# Fitting a nanobody to UPF0223 protein str0998

How can a binder cover exposed hydrophobic side chains while satisfying the polar groups between them? That is the problem posed by a helix and neighbouring loop on UPF0223 protein str0998 from Streptococcus thermophilus.

Target sequence: MTKGNYSYPLDPSWSTEEITTVLHFLSQVEKAYESKVDRDQLLEAYKAFKTVVPGKASEKQLDKAFQEASGFSTYQAVRAAKAKEKGFVTLGK

Starting nanobody: EVQLVESGGGLVQPGRSLTLSCAASGFTLPIVFMTWYRQAPGKQRELVAFIINEQIYYADSVKGRFTISRDNAKNSIYLQMNSLRPEDTALYYCAAISRVAPDSTEFESYWGQGTQVTVSS

Predicted complex (target, then binder):
């Protein structure tokens, strides 16, 4: 079984497509902390995530809930990715 | 091959109960998300209940009447539907989301064929 026994901050109004999009982005953030993730792939996942969660307030709410549950910050992961022109994002815990 | 098979639908009178089952097979990785949706004629599909990890959520319209449960050993979920109303009449779908590979960040959704629930006096 994959480890990661914490709640994902999902919205019951989302379609399954929107849920998989959000899970993909959150999984990229997890990878950035647990190992490494490609900078461009993380930013592509973030772009898709923003079509599901376009508001800044909703994004901050989700980030707070995810960080409380997992210890991982979507904000810091995206910020680190934007600071690079290429390569991998590695955040560590 | 991945499959989701719903069962337990039928015609019942208002106020009665039904239990729906959804059996998942062919998954080689843990299912991270399992859910019940329903769709009434002429309406959009709506979420009924879901399980992700150990968290359970219910739509407001069914909270207190429906109970979702999961048997991880069988990769199955159940929906106990009590105090059924005519507005619960719909085709009930099971859906599941799993990773496509152990290290992948890609997820895929899988859908069953649906089981009809009709609540009519």

All structures and binding outcomes here are computational predictions, and none has been measured. Each variant makes one swap in the incumbent, the best design so far. Numbering runs sequentially along each chain and follows no antibody scheme.

## CDR3 against the helix

Q: What would you expect tryptophan in place of the binder's Phe107 to do to binding?

A: Probably strengthen it, and this variant becomes the incumbent. Phenylalanine rests against target Thr20, Leu23, His24 and Ser27. Tryptophan gives up His24 but reaches Tyr8 and hydrogen-bonds to Ser27 and the Leu23 backbone. Its larger ring and NH donor may explain the gain in this setting.

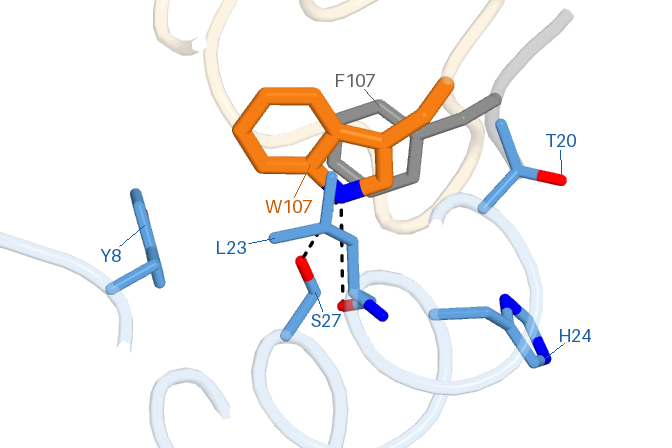
Tryptophan (orange) in place of Phe107 (gray), with target Tyr8, Thr20, Leu23, His24 and Ser27 in blue. Throughout, dashed lines are the polar contacts of just the one model drawn; the text follows the consensus of the predictions, so the two can differ.

Q: Might the variant with tyrosine in place of Trp107 bind more poorly?

A: Yes, poorer binding is expected. Tyrosine keeps the hydrogen bond to target Ser27 but loses Tyr8 and the bond to the Leu23 backbone. Binder Arg99 also loses its hydrogen bonds to Tyr8 and Ser27, which may add to the cost.

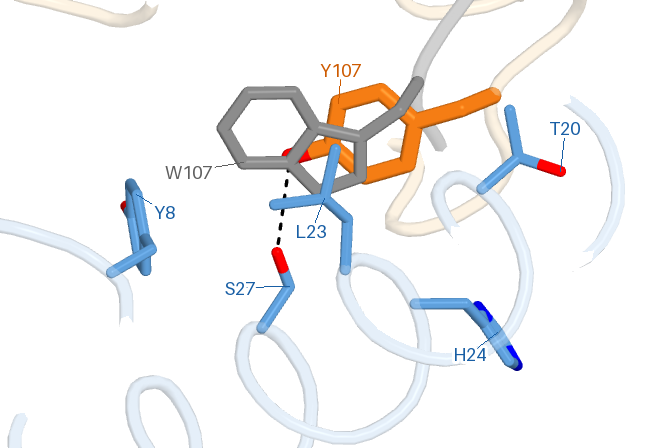
Tyrosine in place of Trp107, beside target Thr20, Leu23, His24 and Ser27.

Q: Would skipping isoleucine in place of Trp107 mean missing a better binder?

A: No, predicted binding declines sharply. No reliable bound arrangement emerges, so new contacts cannot be assigned. A short, branched chain probably cannot cover the helix as a broad ring does.

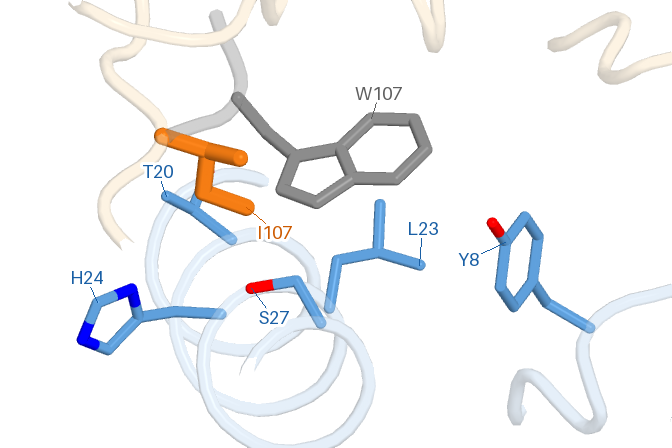
Isoleucine in place of Trp107, with target Tyr8, Thr20, Leu23, His24 and Ser27.

Q: How should aspartate in place of the binder's Arg99 affect binding?

A: It probably weakens it greatly, and the complex cannot be placed with confidence. Arginine forms a salt bridge with target Glu30 and hydrogen-bonds to Tyr8 and Ser27. Aspartate has less reach and would presumably repel Glu30.

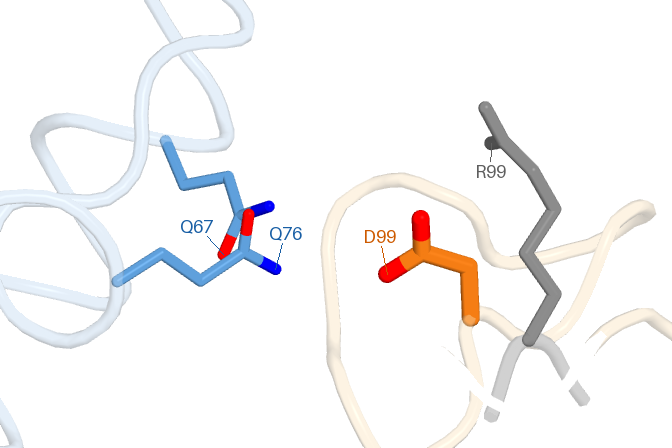
Aspartate in place of Arg99, with the old binder laid onto the new pose and target Gln67 and Gln76 drawn.

Q: Might glutamine in place of the binder's Ile97 reduce binding?

A: Yes, much poorer binding is expected, with no dependable pose. Isoleucine lies against target Ile19 and Thr20, a patch that may poorly repay an amide for leaving water.

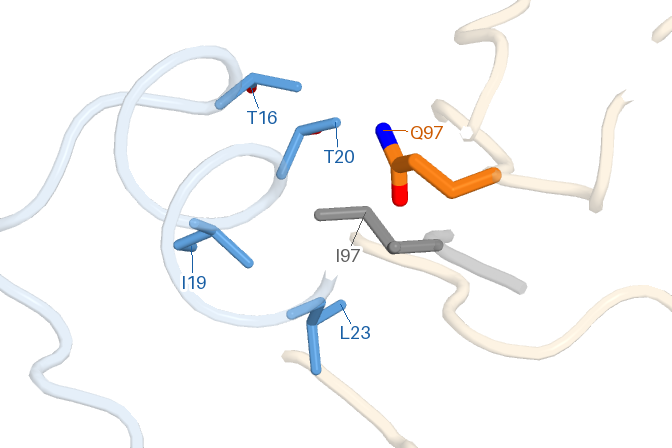
Glutamine in place of Ile97, with target Thr16, Ile19, Thr20 and Leu23.

Q: Would dropping glutamate in place of Arg99 mean overlooking a better binder?

A: No, modelled binding falls steeply, and the pose is again uncertain. Glutamate is longer than aspartate yet also fails, suggesting that negative charge suits the neighbourhood of target Glu30 poorly.

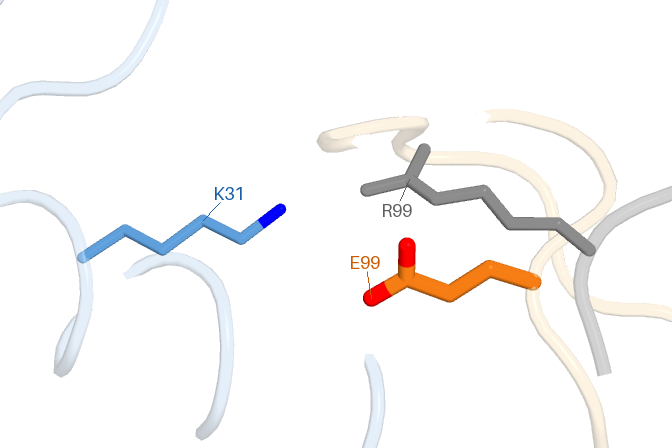
Glutamate in place of Arg99, with the old binder laid onto the new pose and target Lys31 drawn.

## CDR2 against the loop

Q: What would you expect from glutamine in place of the binder's Ile52?

A: Probably stronger binding, and this variant takes over as incumbent, keeping Trp107. Isoleucine touches target Leu10, whereas glutamine lies along Ser7 and Tyr8 and hydrogen-bonds to the Tyr8 backbone. Loops often leave backbone groups available, which may explain why an amide suits this spot. Binder Ser109 also gains contact with target Thr16.

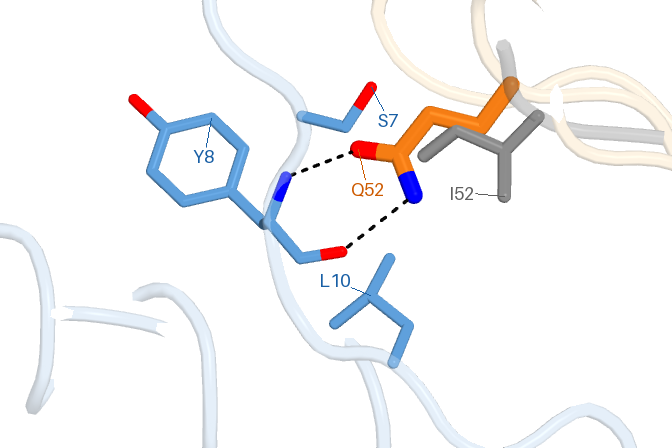
Glutamine in place of Ile52, beside target Ser7, Tyr8 and Leu10.

## Along CDR3 and CDR2

Q: Might the variant with aspartate in place of Ser109, in CDR3, bind more poorly?

A: No, predicted binding is similar, and the incumbent stays. Aspartate keeps the contact with target Thr16 and adds a hydrogen bond to it, but sits near negatively charged Glu17. The effects may cancel.

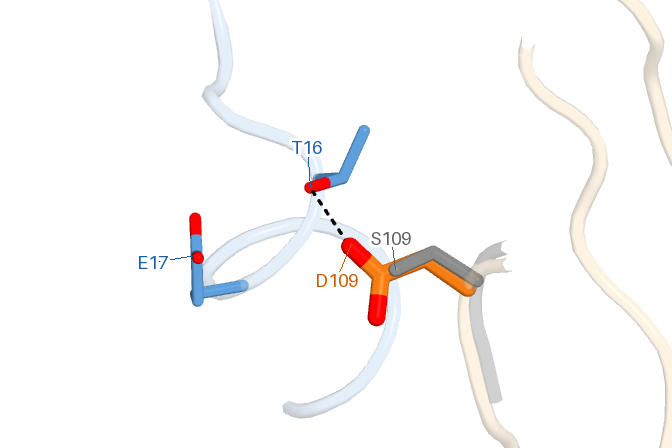
Aspartate in place of Ser109, near target Thr16 and Glu17.

Q: Would leaving out tyrosine in place of Ala101, also in CDR3, cost us a better binder?

A: No, it is predicted to bind about the same, so alanine stays. Neither residue holds a steady contact with the target. Elsewhere, binder Asp103 gains contacts with target Met1 and Thr2 while binder Thr105 and Ser109 lose some, without evident net benefit.

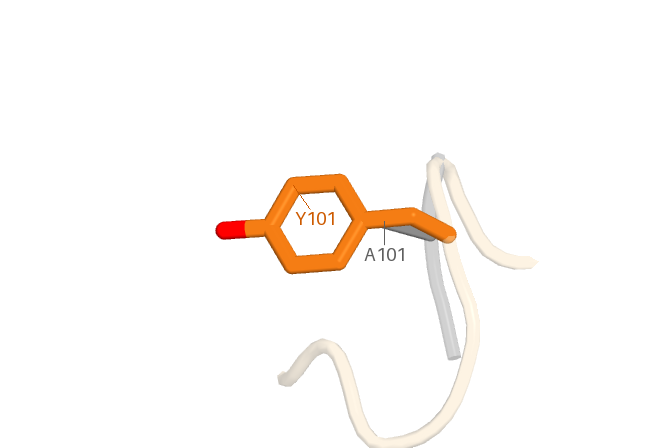
Tyrosine in place of Ala101, with no target residue close enough to draw.

Q: What should histidine in place of Ile97 do to binding, if anything?

A: Probably weaken it greatly. Histidine touches target Thr16, Ile19 and Leu23 and hydrogen-bonds to Thr20 and the Thr16 backbone, so its own contacts do not explain the loss. Binder Trp107 loses target Thr20, however, and binder Phe50 shifts from target Pro12 to Leu10. A polar ring may be costly to bury here and may disturb the wider fit.

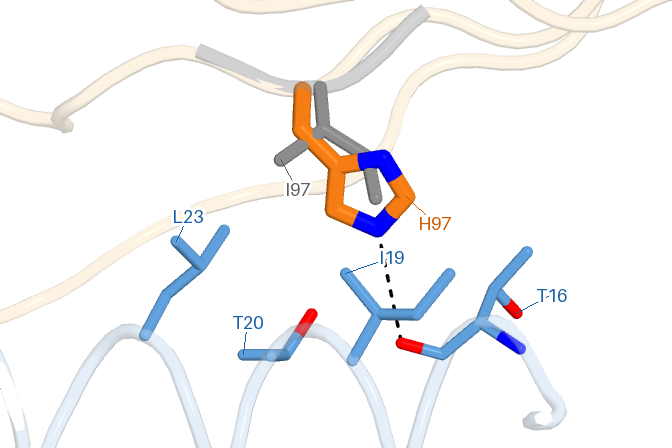
Histidine in place of Ile97, among target Thr16, Ile19, Thr20 and Leu23.

Q: Might tyrosine in place of Arg99 give poorer binding?

A: Yes, poorer binding is expected. Tyrosine contacts target Lys3 and the Gly4 backbone, abandoning Tyr8, Ser27 and Glu30. Since even a neutral replacement suffers, arginine's salt bridge and hydrogen bonds appear valuable in themselves.

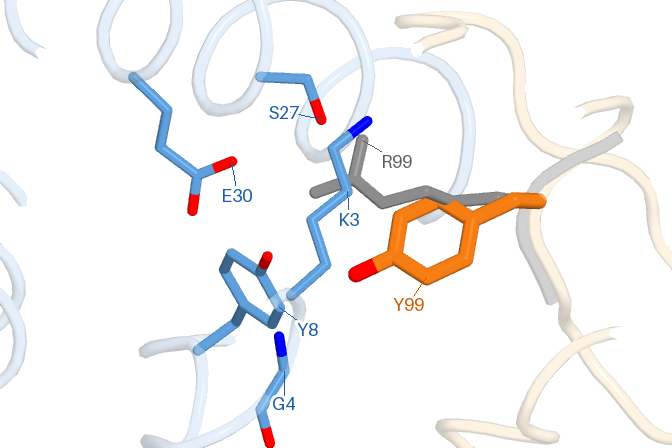
Tyrosine in place of Arg99, with target Lys3, Gly4, Tyr8, Ser27 and Glu30.

Q: Would passing over glycine in place of Asn53, in CDR2, mean missing an improvement?

A: No, computed binding is about the same, and asparagine stays. Glycine forfeits the hydrogen bond to target Ser7. That bond may be worth little, or binder Asp103 may compensate through new contacts with target Met1 and Thr2.

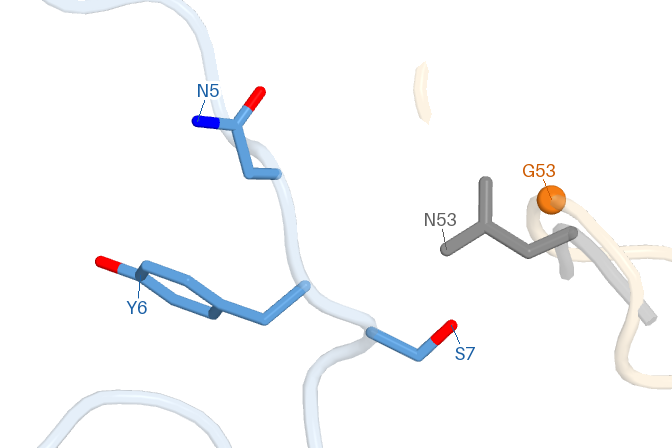
Glycine in place of Asn53, near target Asn5, Tyr6 and Ser7.

Q: How would you expect leucine in place of Trp107 to change binding?

A: It probably weakens it severely, leaving no trustworthy pose. Leucine, like isoleucine, is hydrophobic but lacks a flat ring, which the surface around target Thr20 and Leu23 seems to prefer.

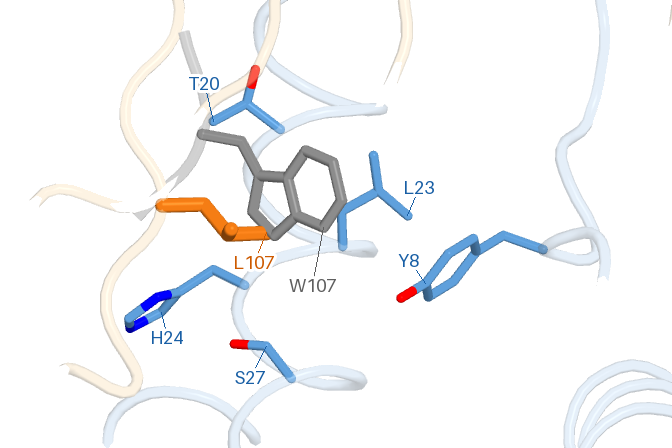
Leucine in place of Trp107, with target Tyr8, Thr20, Leu23, His24 and Ser27.

Q: Might the variant with arginine in place of Ser109 bind less well?

A: Yes, far poorer binding is expected. Arginine still touches target Thr16 and now hydrogen-bonds to it, but binder Ile97 and Trp107 both lose target Thr20, and binder Thr105 loses its hydrogen bond to target Gln28. The extra bulk may lever CDR3 away from the helix.

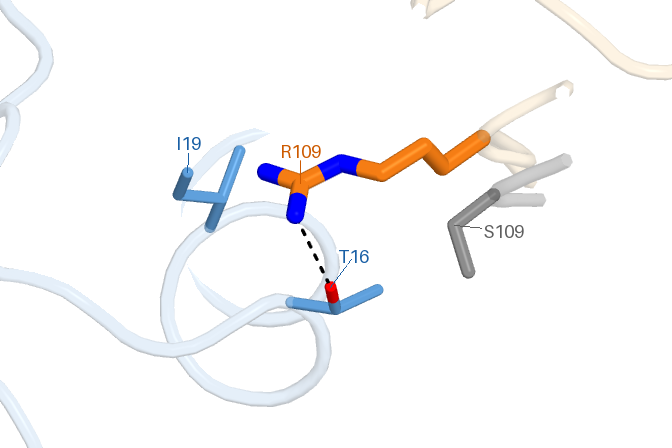
Arginine in place of Ser109, beside target Thr16 and Ile19.

## CDR1 and CDR3 on the hydrophobic patch

Q: Would omitting methionine in place of Phe33, in CDR1, mean missing a better binder?

A: Yes, it is predicted to bind slightly better, and it joins Gln52 and Trp107 in the incumbent. Both side chains touch target Leu10 and Ile19. Binder Phe50 now reaches Leu10 too, while binder Arg99 loses its bond to target Tyr8. A flexible chain may let its neighbours settle a little better.

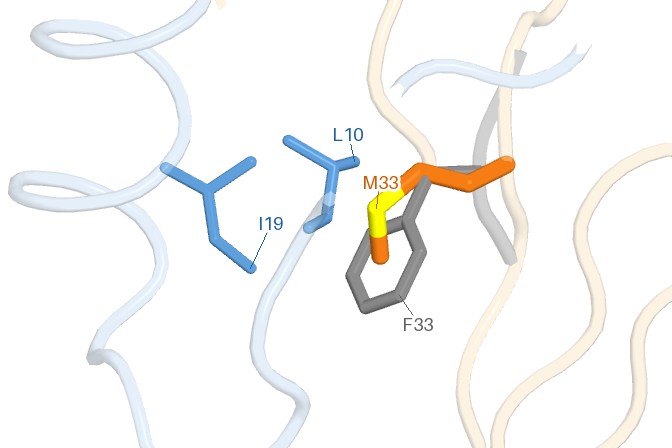
Methionine in place of Phe33, beside target Leu10 and Ile19.

Q: What would you expect phenylalanine in place of Trp107 to do to binding?

A: Probably strengthen it slightly, and the swap is kept. Phenylalanine gives up tryptophan's hydrogen bonds and rests again on target Thr20, Leu23, His24 and Ser27, while binder Val32 gains contact with Leu23. The earlier preference has reversed, perhaps because Gln52 and Met33 alter the fit, though neither can be singled out.

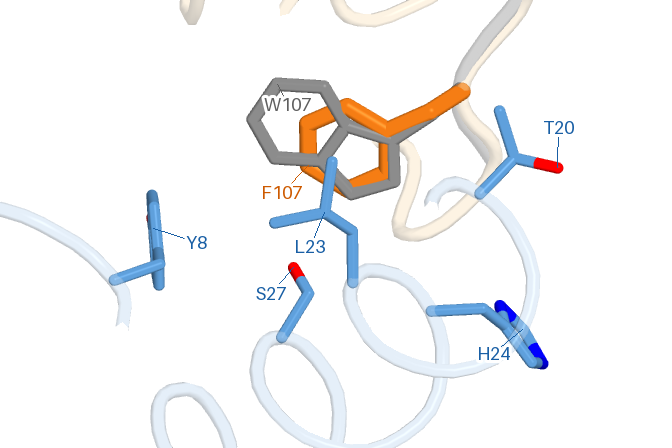
Phenylalanine in place of Trp107, with target Tyr8, Thr20, Leu23, His24 and Ser27.

## The whole interface

The best design carries methionine in place of Phe33 and glutamine in place of Ile52. Its interface is confidently modelled, and it is predicted to bind far better than the starting nanobody.

Final sequence: EVQLVESGGGLVQPGRSLTLSCAASGFTLPIVMMTWYRQAPGKQRELVAFIQNEQIYYADSVKGRFTISRDNAKNSIYLQMNSLRPEDTALYYCAAISRVAPDSTEFESYWGQGTQVTVSS

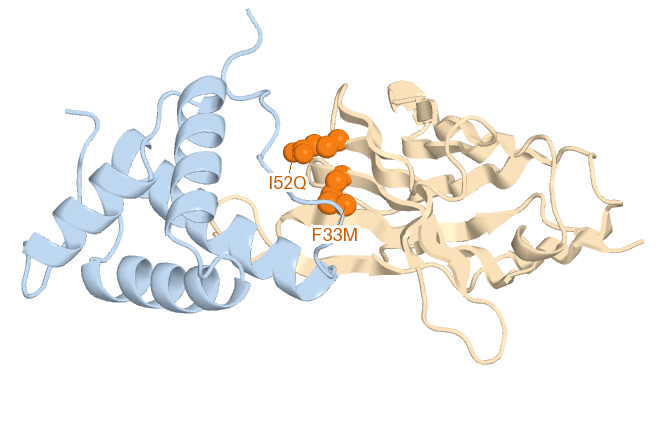
The final complex, with the target pale blue, the binder pale orange and the binder's Met33 and Gln52 side chains as orange spheres.

Against the helix, the predictions favor a nonpolar isoleucine at binder position 97 for target Ile19 and Thr20, arginine at 99 for Ser27 and Glu30, and an aromatic ring at 107 for Thr20 and Leu23. Whether phenylalanine or tryptophan serves better depends on the surrounding sequence. They also favor glutamine at 52 to meet the target loop's backbone and, slightly, methionine at 33, although it keeps no steady target contact in the final model.

Binder positions 53 and 101 tolerate the swaps tried, as 109 does aspartate. The predictions argue against polar replacements at 97, acids or tyrosine at 99, aliphatic chains or (less severely) tyrosine at 107, and arginine at 109.